Mutations in a nanobody against a Stoquefichus NlpC/P60 family protein

Target, an NlpC/P60 family protein from Stoquefichus (possibly a single domain of it): MKVNDFIAKAKEIEKMKTKYQLGKFMNSKTSDGTYLVDCSGLVKGILWGYPEKGKYGNNDIPDINANTMIKKCSQVTTDFKKLKPGWLVWMEGHIGIYVGDGVVIESSPKWKGCVQKSYPRGCAVANTKKLNERTWTQCGCFDKYIKY

Starting binder, a 125-residue nanobody (VHH): QVQLQESGGGLVQAGGSLRLSCAASGRTFRDYHAGWFRQAPGKEREFVATINYNGGYTYYTDSVKGRFTISRDNAKNTVYLQMNSLKPDDTAVYYCAASDDFRGAQEPPSGDNYWGQGTQVTVSS

Computed backbone of the complex, before any changes:
């Protein structure tokens, strides 16, 4: 998947009805059409083609969690000045998608689904790890599985 | 780092049952997929069963489907293989493995990163 398509899909999903559920990757939904997704499920679910015509493990994308995703990134850094659109942002046990302009899209119980937030306002500033009201500890390029 | 220790092997009569355990060291085991492999004398190590990091997905080689069950308890850092209806052909050294490369239910895992020392299972006729 090209990085621009990955970013576009993340933005599309943020506008949908979503709810956080551990172990889900948009492979199921509630009776009212709300898709179920966890933090790593957002990343791998998009790469597998969910919510539409996805298949579990599609495109040789491994079924891995947030901690494993950051370890498989290249250019892993604590220096958020290097953060680029389509990179992953990580903290212990949690992962999000940087979509540019200081914006992270993530699925979290805090938001009851996938959300787009900036924190602080316009927070593309490299010295602030506070994106989406979180202090992220690392970021990295998921270029093993995404074409940047 | 992950270190793996198998237990529960032994001698059992055909039709019997055994439960293998794999104890893992380290807090990161819950981030890894786990699996069981086996090696009979003079044969290559073969895939038996795998389970994803959260226990939501399992995959079995055809010869053990319906007889063997893989499970995990991440609170105890342990993976189990319940082996029922054992046959002499199940005789092997059984190895626990942990990997960060799980390709899903369509194919067995590849690229296992860590191995246990193995436990002998012997099924007599």
């Amino acid at each position: 998947m090209k990085v621009n398509d990955f970013i576009a899909k993340a933005k599309e999903i943020e506008k949908m009805k979503t709810k956080y559920q551990l172990g889900k990757f948009m492979n199921s939904k509630t009776s009212d059409g709300t898709y179920l997704v966890d933090c790593s499920g957002l990343v791998k679910g998009i790469l597998w083609g969910y919510p539409e015509k996805g298949k579990y493990g599609n495109n040789d994308i491994p079924d891995i969690n947030a901690n494993t995703m950051i370890k498989k990134c290249s250019q892993v850094t604590t220096d958020f000045k290097k953060l680029k659109p389509g990179w992953l942002v990580w903290m212990e046990g949690h992962i999000g998608i940087y979509v540019g302009d200081g914006v992270v899209i993530e699925s979290s119980p805090k938001w009851k689904g996938c959300v787009q937030k900036s924190y602080p306002r316009g927070c593309a500033v490299a010295n602030t790890k506070k994106l989406n009201e979180r202090t992220w500890t690392q970021c990295g390029c998921f270029d093993k599985y995404i074409k940047y | 780092q992950v270190q793996l220790q198998e237990s529960g092997g032994g001698l059992v009569q055909a039709g019997g049952s055994l439960r293998l355990s794999c104890a893992a060291s380290g807090r990161t085991f819950r981030d890894y997929h786990a699996g069981w492999f086996r090696q009979a004398p003079g044969k290559e190590r073969e895939f038996v069963a795998t389970i994803n990091y959260n226990g939501g997905y399992t995959y079995y080689t055809d010869s053990v489907k319906g007889r063997f069950t893989i499970s995990r308890d991440n609170a105890k850092n342990t993976v189990y293989l319940q082996m029922n209806s054992l046959k002499p052909d199940d005789t092997a050294v059984y190895y626990c493995a942990a990997s960060d490369d799980f390709r899903g239910a369509q194919e067995p895992p590849s690229g296992d990163n860590y191995w246990g020392q193995g436990t002998q299972v012997t099924v007599s006729s």

The site on the target is mostly loop. It takes in the stretch from D60 to N65 and the side chains of F25 and Y56, along with K44, N67, T68, K71 and K72 on helices. The nanobody reaches it with all three CDR loops, and its residues are numbered sequentially along the chain rather than by an antibody scheme. All structures and outcomes here are computational predictions about the interface, not measurements.

Each mutant is built on the best design so far and compared with it. Mutations are always in the binder.

1. F102I replaces an aromatic ring in CDR3 with a branched aliphatic side chain. F102 lies against target Y56, and its backbone hydrogen-bonds to the backbone of target D63. The mutant is predicted to bind far worse and is dropped. It cannot be placed on the target with confidence, so there are no new contacts to read. Isoleucine probably fits Y56 less well than a flat ring does, and its branching close to the main chain may disturb the backbone pairing.

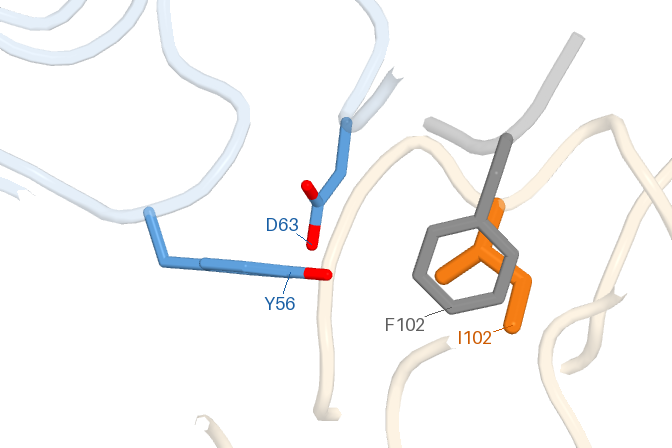
F102I beside target Y56 and D63, with the old side chain in gray, the new one in orange and target residues in blue. The close-ups each come from a single predicted structure, whose polar contacts are dashed; the discussion ignores those that don't recur across predictions.

2. D31K reverses a charge in CDR1. D31 rests against target N65 and N67, hydrogen-bonds to both, and has a backbone hydrogen bond with target T68. This mutant scores far below the starting design, and no reliable binding mode emerges. A short carboxylate can accept hydrogen bonds from the asparagine amides. Lysine is much longer and its side chain only donates, so it is unlikely to fill that role.

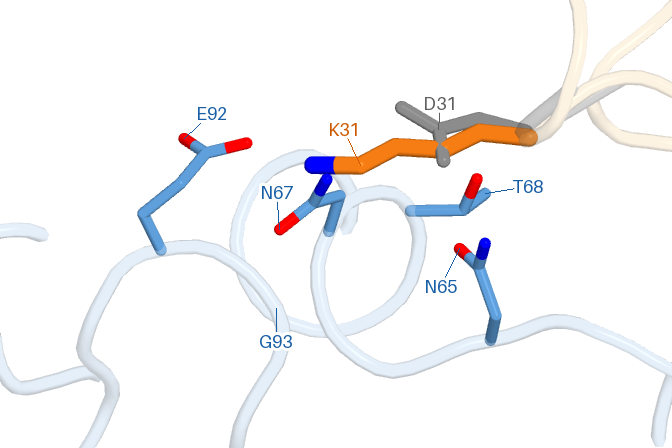
D31K laid onto the earlier design's pose, with target N65, N67, T68, E92 and G93.

3. R103G removes a CDR3 side chain that only grazes target D60. The mutation is predicted to be very harmful, leaving the nanobody's position uncertain. So light a contact does not explain so large a loss. Arginine may offer a general attraction to the acidic target loop, or a glycine next to binder G104 may make CDR3 too flexible.

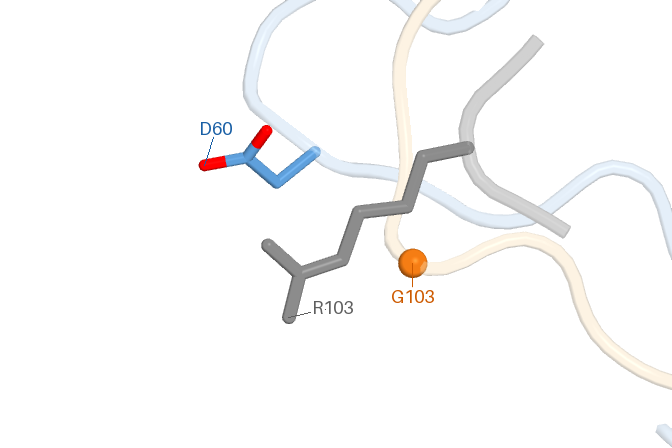
R103G near target D60.

4. Y53F takes the hydroxyl off a CDR2 tyrosine. Y53 hydrogen-bonds to target K44 and sits against target D63, I64 and N65. The change is computed to be strongly unfavorable, and the complex no longer settles into a trustworthy arrangement. Since the ring is kept, the result points to the hydroxyl and its bond to K44 as the important part.

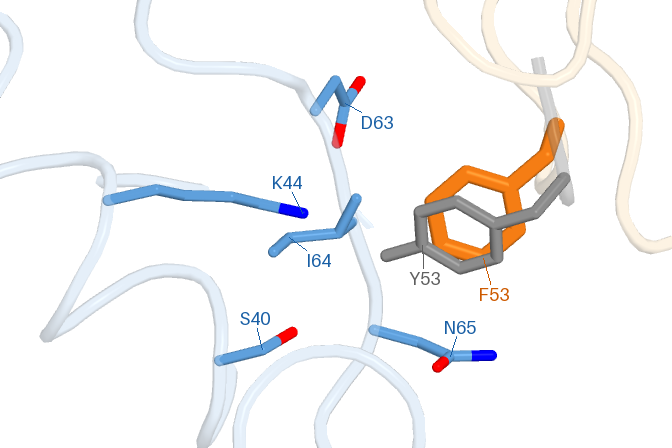
Y53F among target S40, K44, D63, I64 and N65.

5. Y57A cuts another CDR2 tyrosine back to a methyl group. Y57 lies against the rings of target F25 and Y56. The mutant is predicted to bind worse, so the starting design stays. The nanobody still docks, but A57 makes no lasting contact and binder F102 loses its packing on Y56. A new hydrogen bond from binder Y32 to target K71 does not make up the difference. Y57 seems to support a small aromatic cluster that spans the interface.

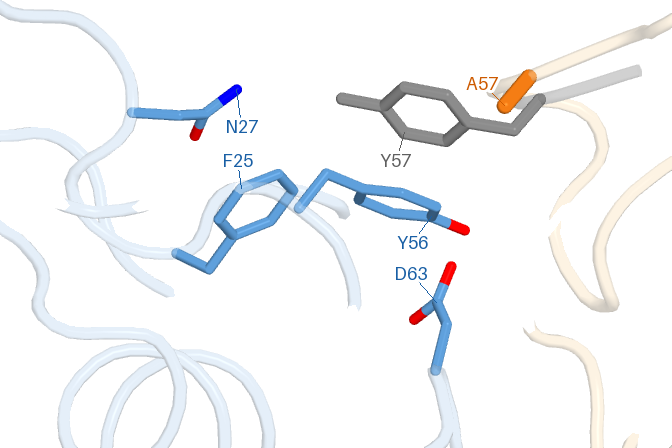
Y57A with target F25, N27, Y56 and D63.

6. D31L, H33E and E107H are made together. In CDR1, D31 bonds to target N65 and N67, while H33 rests on target D63 and hydrogen-bonds to its backbone. E107, in CDR3, has no regular partner on the target. The combination scores far below the starting design and yields no dependable model of the complex. Leucine cannot make the side-chain hydrogen bonds of D31, and E33 would put a negative charge beside D63. Either could matter, but this mutant does not separate the three mutations.

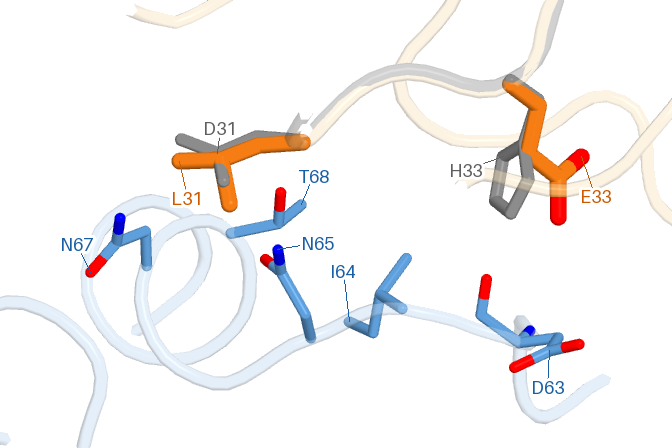
D31L and H33E laid onto the earlier design's pose, with target D63, I64, N65, N67 and T68.

7. D31P, F102W and G104Y change CDR1 and CDR3 at once. D31 holds the target asparagines, F102 meets target Y56 and the D63 backbone, and G104 makes no persistent contact. Together they are predicted to be very harmful, with no convincing placement of the nanobody. Proline gives up the carboxylate and constrains the backbone, while tryptophan and tyrosine add considerable bulk to CDR3. No one of them can be singled out.

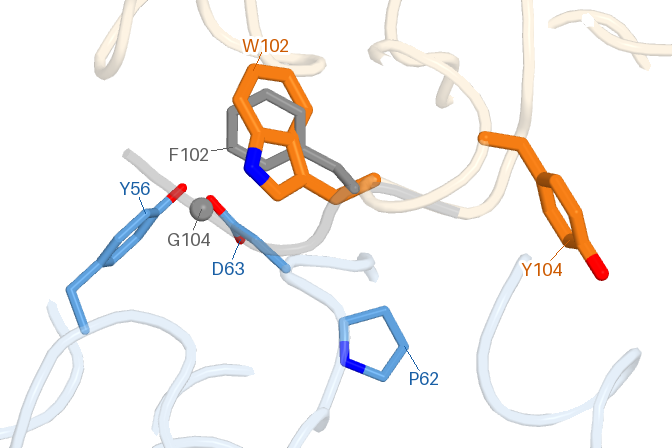
F102W and G104Y laid onto the earlier design's pose, with target Y56, P62 and D63.

8. D31Q puts a neutral amide in place of the aspartate that bonds to target N65 and N67. The mutant is predicted to bind much worse, and its docking is unresolved. Glutamine can form hydrogen bonds, so polarity alone appears insufficient. Taken with the lysine result, this suggests that the position needs aspartate's short reach, its negative charge, or both.

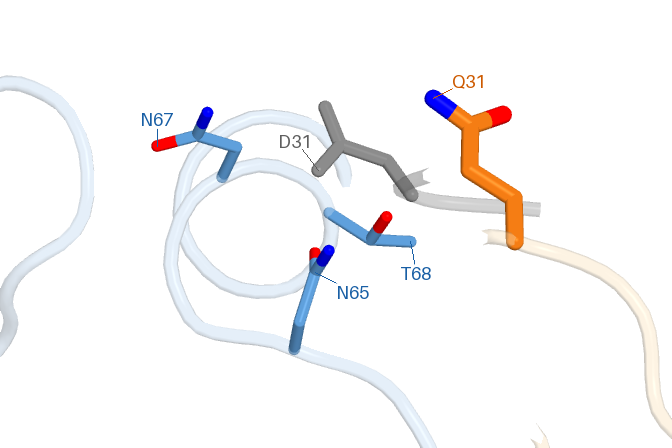
D31Q beside target N65, N67 and T68.

9. D101E lengthens an acidic CDR3 side chain by one methylene. D101 only brushes target P62. The mutation is predicted to be helpful, and this mutant becomes the best design so far. E101 packs against target P62 and K72 and forms salt bridges with target K72 and K144. Its neighbors in the binder gain salt bridges too, D100 with target K71 and R103 with target D60, although Y53 loses its contact with target I64. The extra length probably brings the carboxylate within reach of the lysines and seats the whole loop more closely.

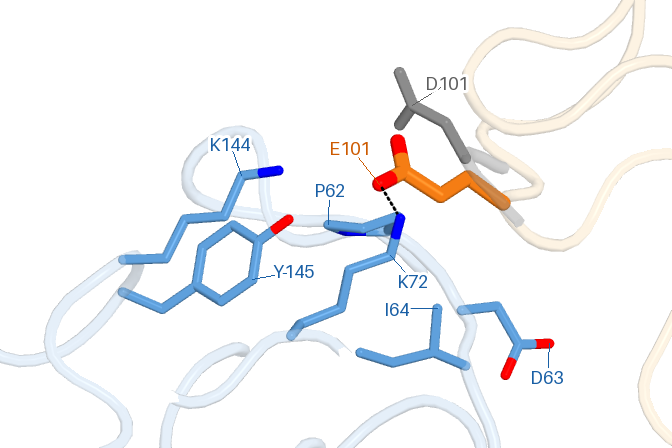
D101E with target P62, D63, I64, K72, K144 and Y145.

10. E101V puts a small hydrophobic residue at the same position, where E101 lies on target P62 and pairs with target K72 and K144. This mutant scores far below the best design so far and has no well-defined pose, so E101 is kept. Valine has neither the charge nor the length to reach the lysines. The three residues seen here fit a preference for a long acidic side chain.

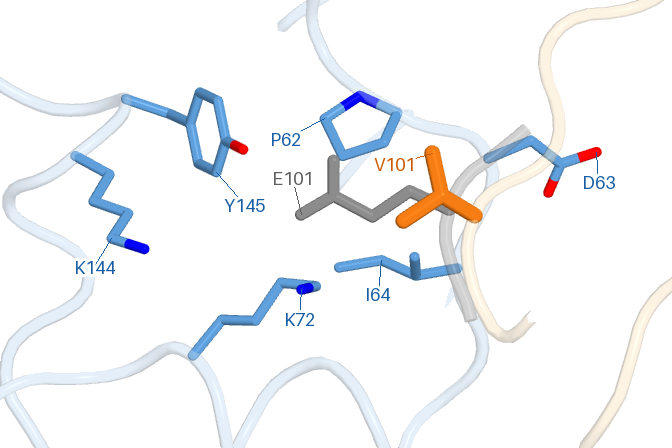
E101V with target P62, D63, I64, K72, K144 and Y145.

11. N54L, Y59V and F102Y are added to the D101E design. In CDR2, N54 and Y59 make only glancing contact with target G23 and Y56, respectively. F102 now packs against both Y56 and D63 of the target and keeps its backbone bond to D63. The set is computed to be favorable, and all three mutations are carried forward with E101. L54 packs against target L22, V59 has no consistent contact, and Y102 does what the phenylalanine did. Binder E101 also comes to rest against target I64. The new leucine pair is a plausible source of the gain, but the credit belongs to the set as a whole.

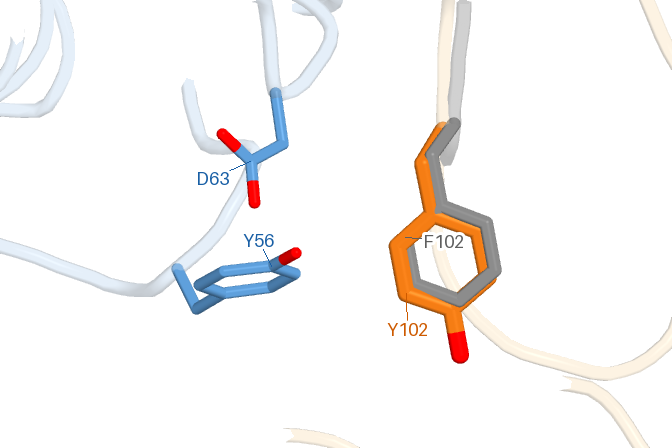
F102Y beside target Y56 and D63.

12. R30L, Y32D and L54V alter CDR1 and CDR2. R30 is at the edge of contact with target N65, Y32 hydrogen-bonds to target K71 in the best design so far, and L54 rests on target L22. The mutant is predicted to bind far worse and cannot be reliably docked. Aspartate could pair with a lysine in principle, but it is much shorter than tyrosine and may not reach K71. Valine may likewise fall short of L22. The share of each mutation is unknown.

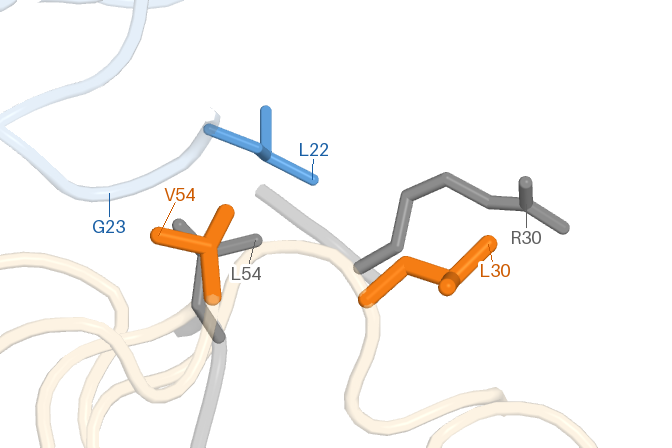
L54V and R30L, with target L22 and G23.

13. G104D adds an acidic side chain at a CDR3 position that has no stable contact with the target. The mutant scores below the best design so far and is set aside. D104 finds no partner either, so the contacts offer no explanation. Glycine may allow a loop shape that other residues adopt less easily.

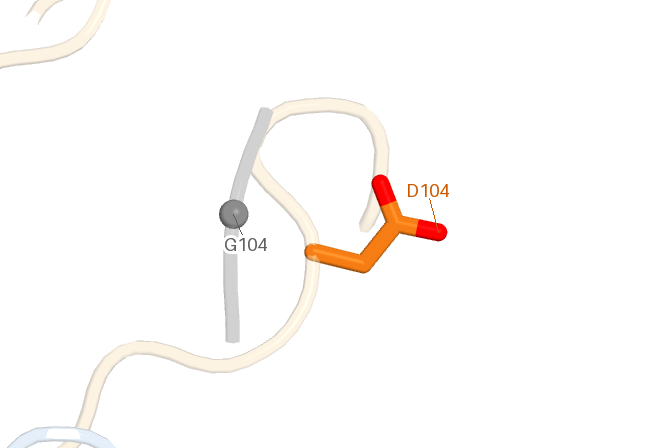
G104D, with no target residue close enough to be drawn.

14. Y53H substitutes a smaller, polar ring in CDR2. At this stage Y53 hydrogen-bonds to target K44 and lies against target N65. The mutation is computed to be strongly unfavorable. H53 still rests on N65, but the bond to K44 is gone, probably because histidine is too short. This agrees with Y53F, in that a ring without the hydroxyl at its tip does not seem to be enough.

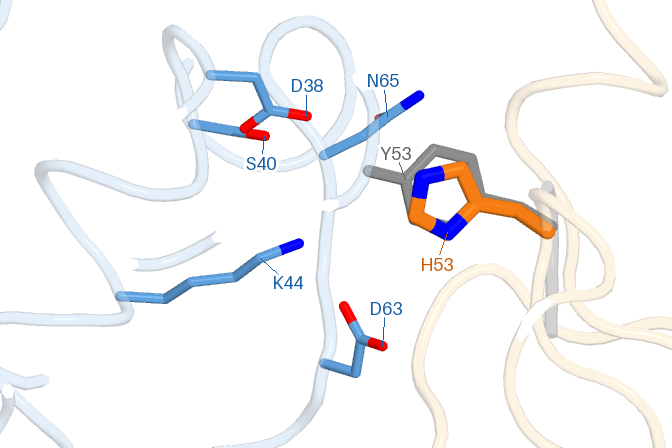
Y53H with target D38, S40, K44, D63 and N65.

15. D100G, Y102H and G104N all fall in CDR3. D100 sits against target T68 and forms salt bridges with target K71 and K72. Y102 contacts target Y56 and D63, and G104 has no steady partner. The mutant scores far below the best design so far, with no credible binding mode. Glycine removes the charge facing the helix lysines, histidine offers Y56 a smaller ring, and asparagine may restrict the loop. Any or all could contribute.

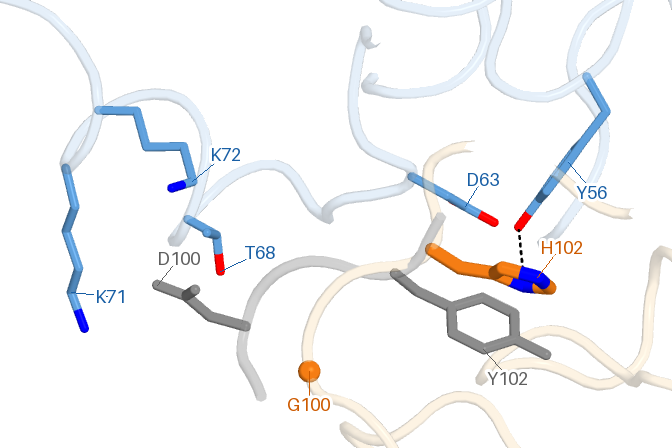
Y102H and D100G with target Y56, D63, T68, K71 and K72.

16. Y53H, Y57L and R103L span CDR2 and CDR3. Y53 bonds to target K44, and Y57 lies against target F25 and Y56. R103 now packs on target P62 and holds target D60 through a salt bridge and a hydrogen bond to its backbone. The combination is predicted to be very harmful, and the nanobody's placement is again unclear. Y53H alone already carries a large predicted penalty, so little can be concluded about the leucines, although L57 lacks the aromatic ring and L103 cannot pair with D60.

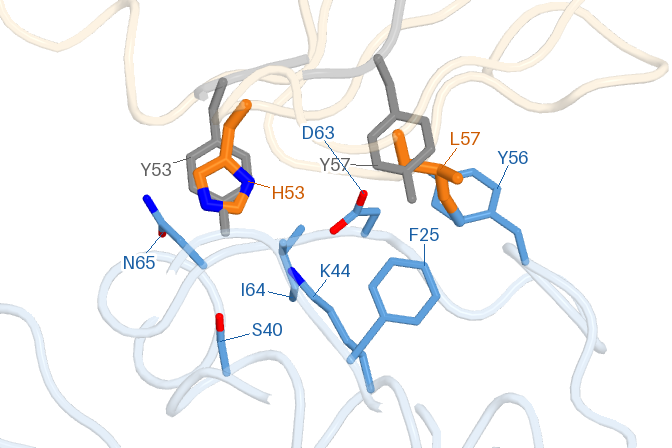
Y53H and Y57L with target F25, S40, K44, Y56, D63, I64 and N65.

The best design overall is mutant 11, which carries N54L, Y59V, D101E and F102Y. It is predicted to bind far better than the starting design, though its modelled interface is only moderately confident.

Final binder: QVQLQESGGGLVQAGGSLRLSCAASGRTFRDYHAGWFRQAPGKEREFVATINYLGGYTVYTDSVKGRFTISRDNAKNTVYLQMNSLKPDDTAVYYCAASDEYRGAQEPPSGDNYWGQGTQVTVSS

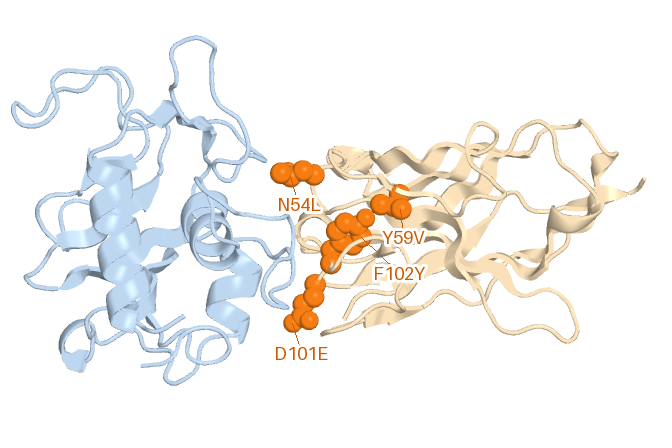
The whole final complex, with the target in pale blue, the binder in pale orange and side chains that differ from the start as orange spheres.

For this target, the predictions favor a CDR3 whose charges complement the site. Binder D100 and a long acid, E101, face target K71, K72 and K144, and binder D112 also pairs with K71. Binder R103 meets the opposite charge at target D60. Between them, position 102 suits phenylalanine or tyrosine, with the ring on target Y56 and the backbone paired with target D63.

In the binder's other loops, the predictions favor aspartate at 31 for target N65 and N67, tyrosine at 53 for target K44, and a large side chain such as tyrosine at 57 for target F25 and Y56. Binder Y32, H33 and L54 complete the modelled interface at target K71, D63 and L22, but they were changed only in combinations, so their individual worth is less certain.

The predictions argue against lengthening or neutralizing binder D31, losing the Y53 hydroxyl, trimming Y57, and placing valine at 101 or isoleucine at 102. They also favor leaving R103 and G104 alone, which shows that a residue with little or no target contact is not necessarily free to change.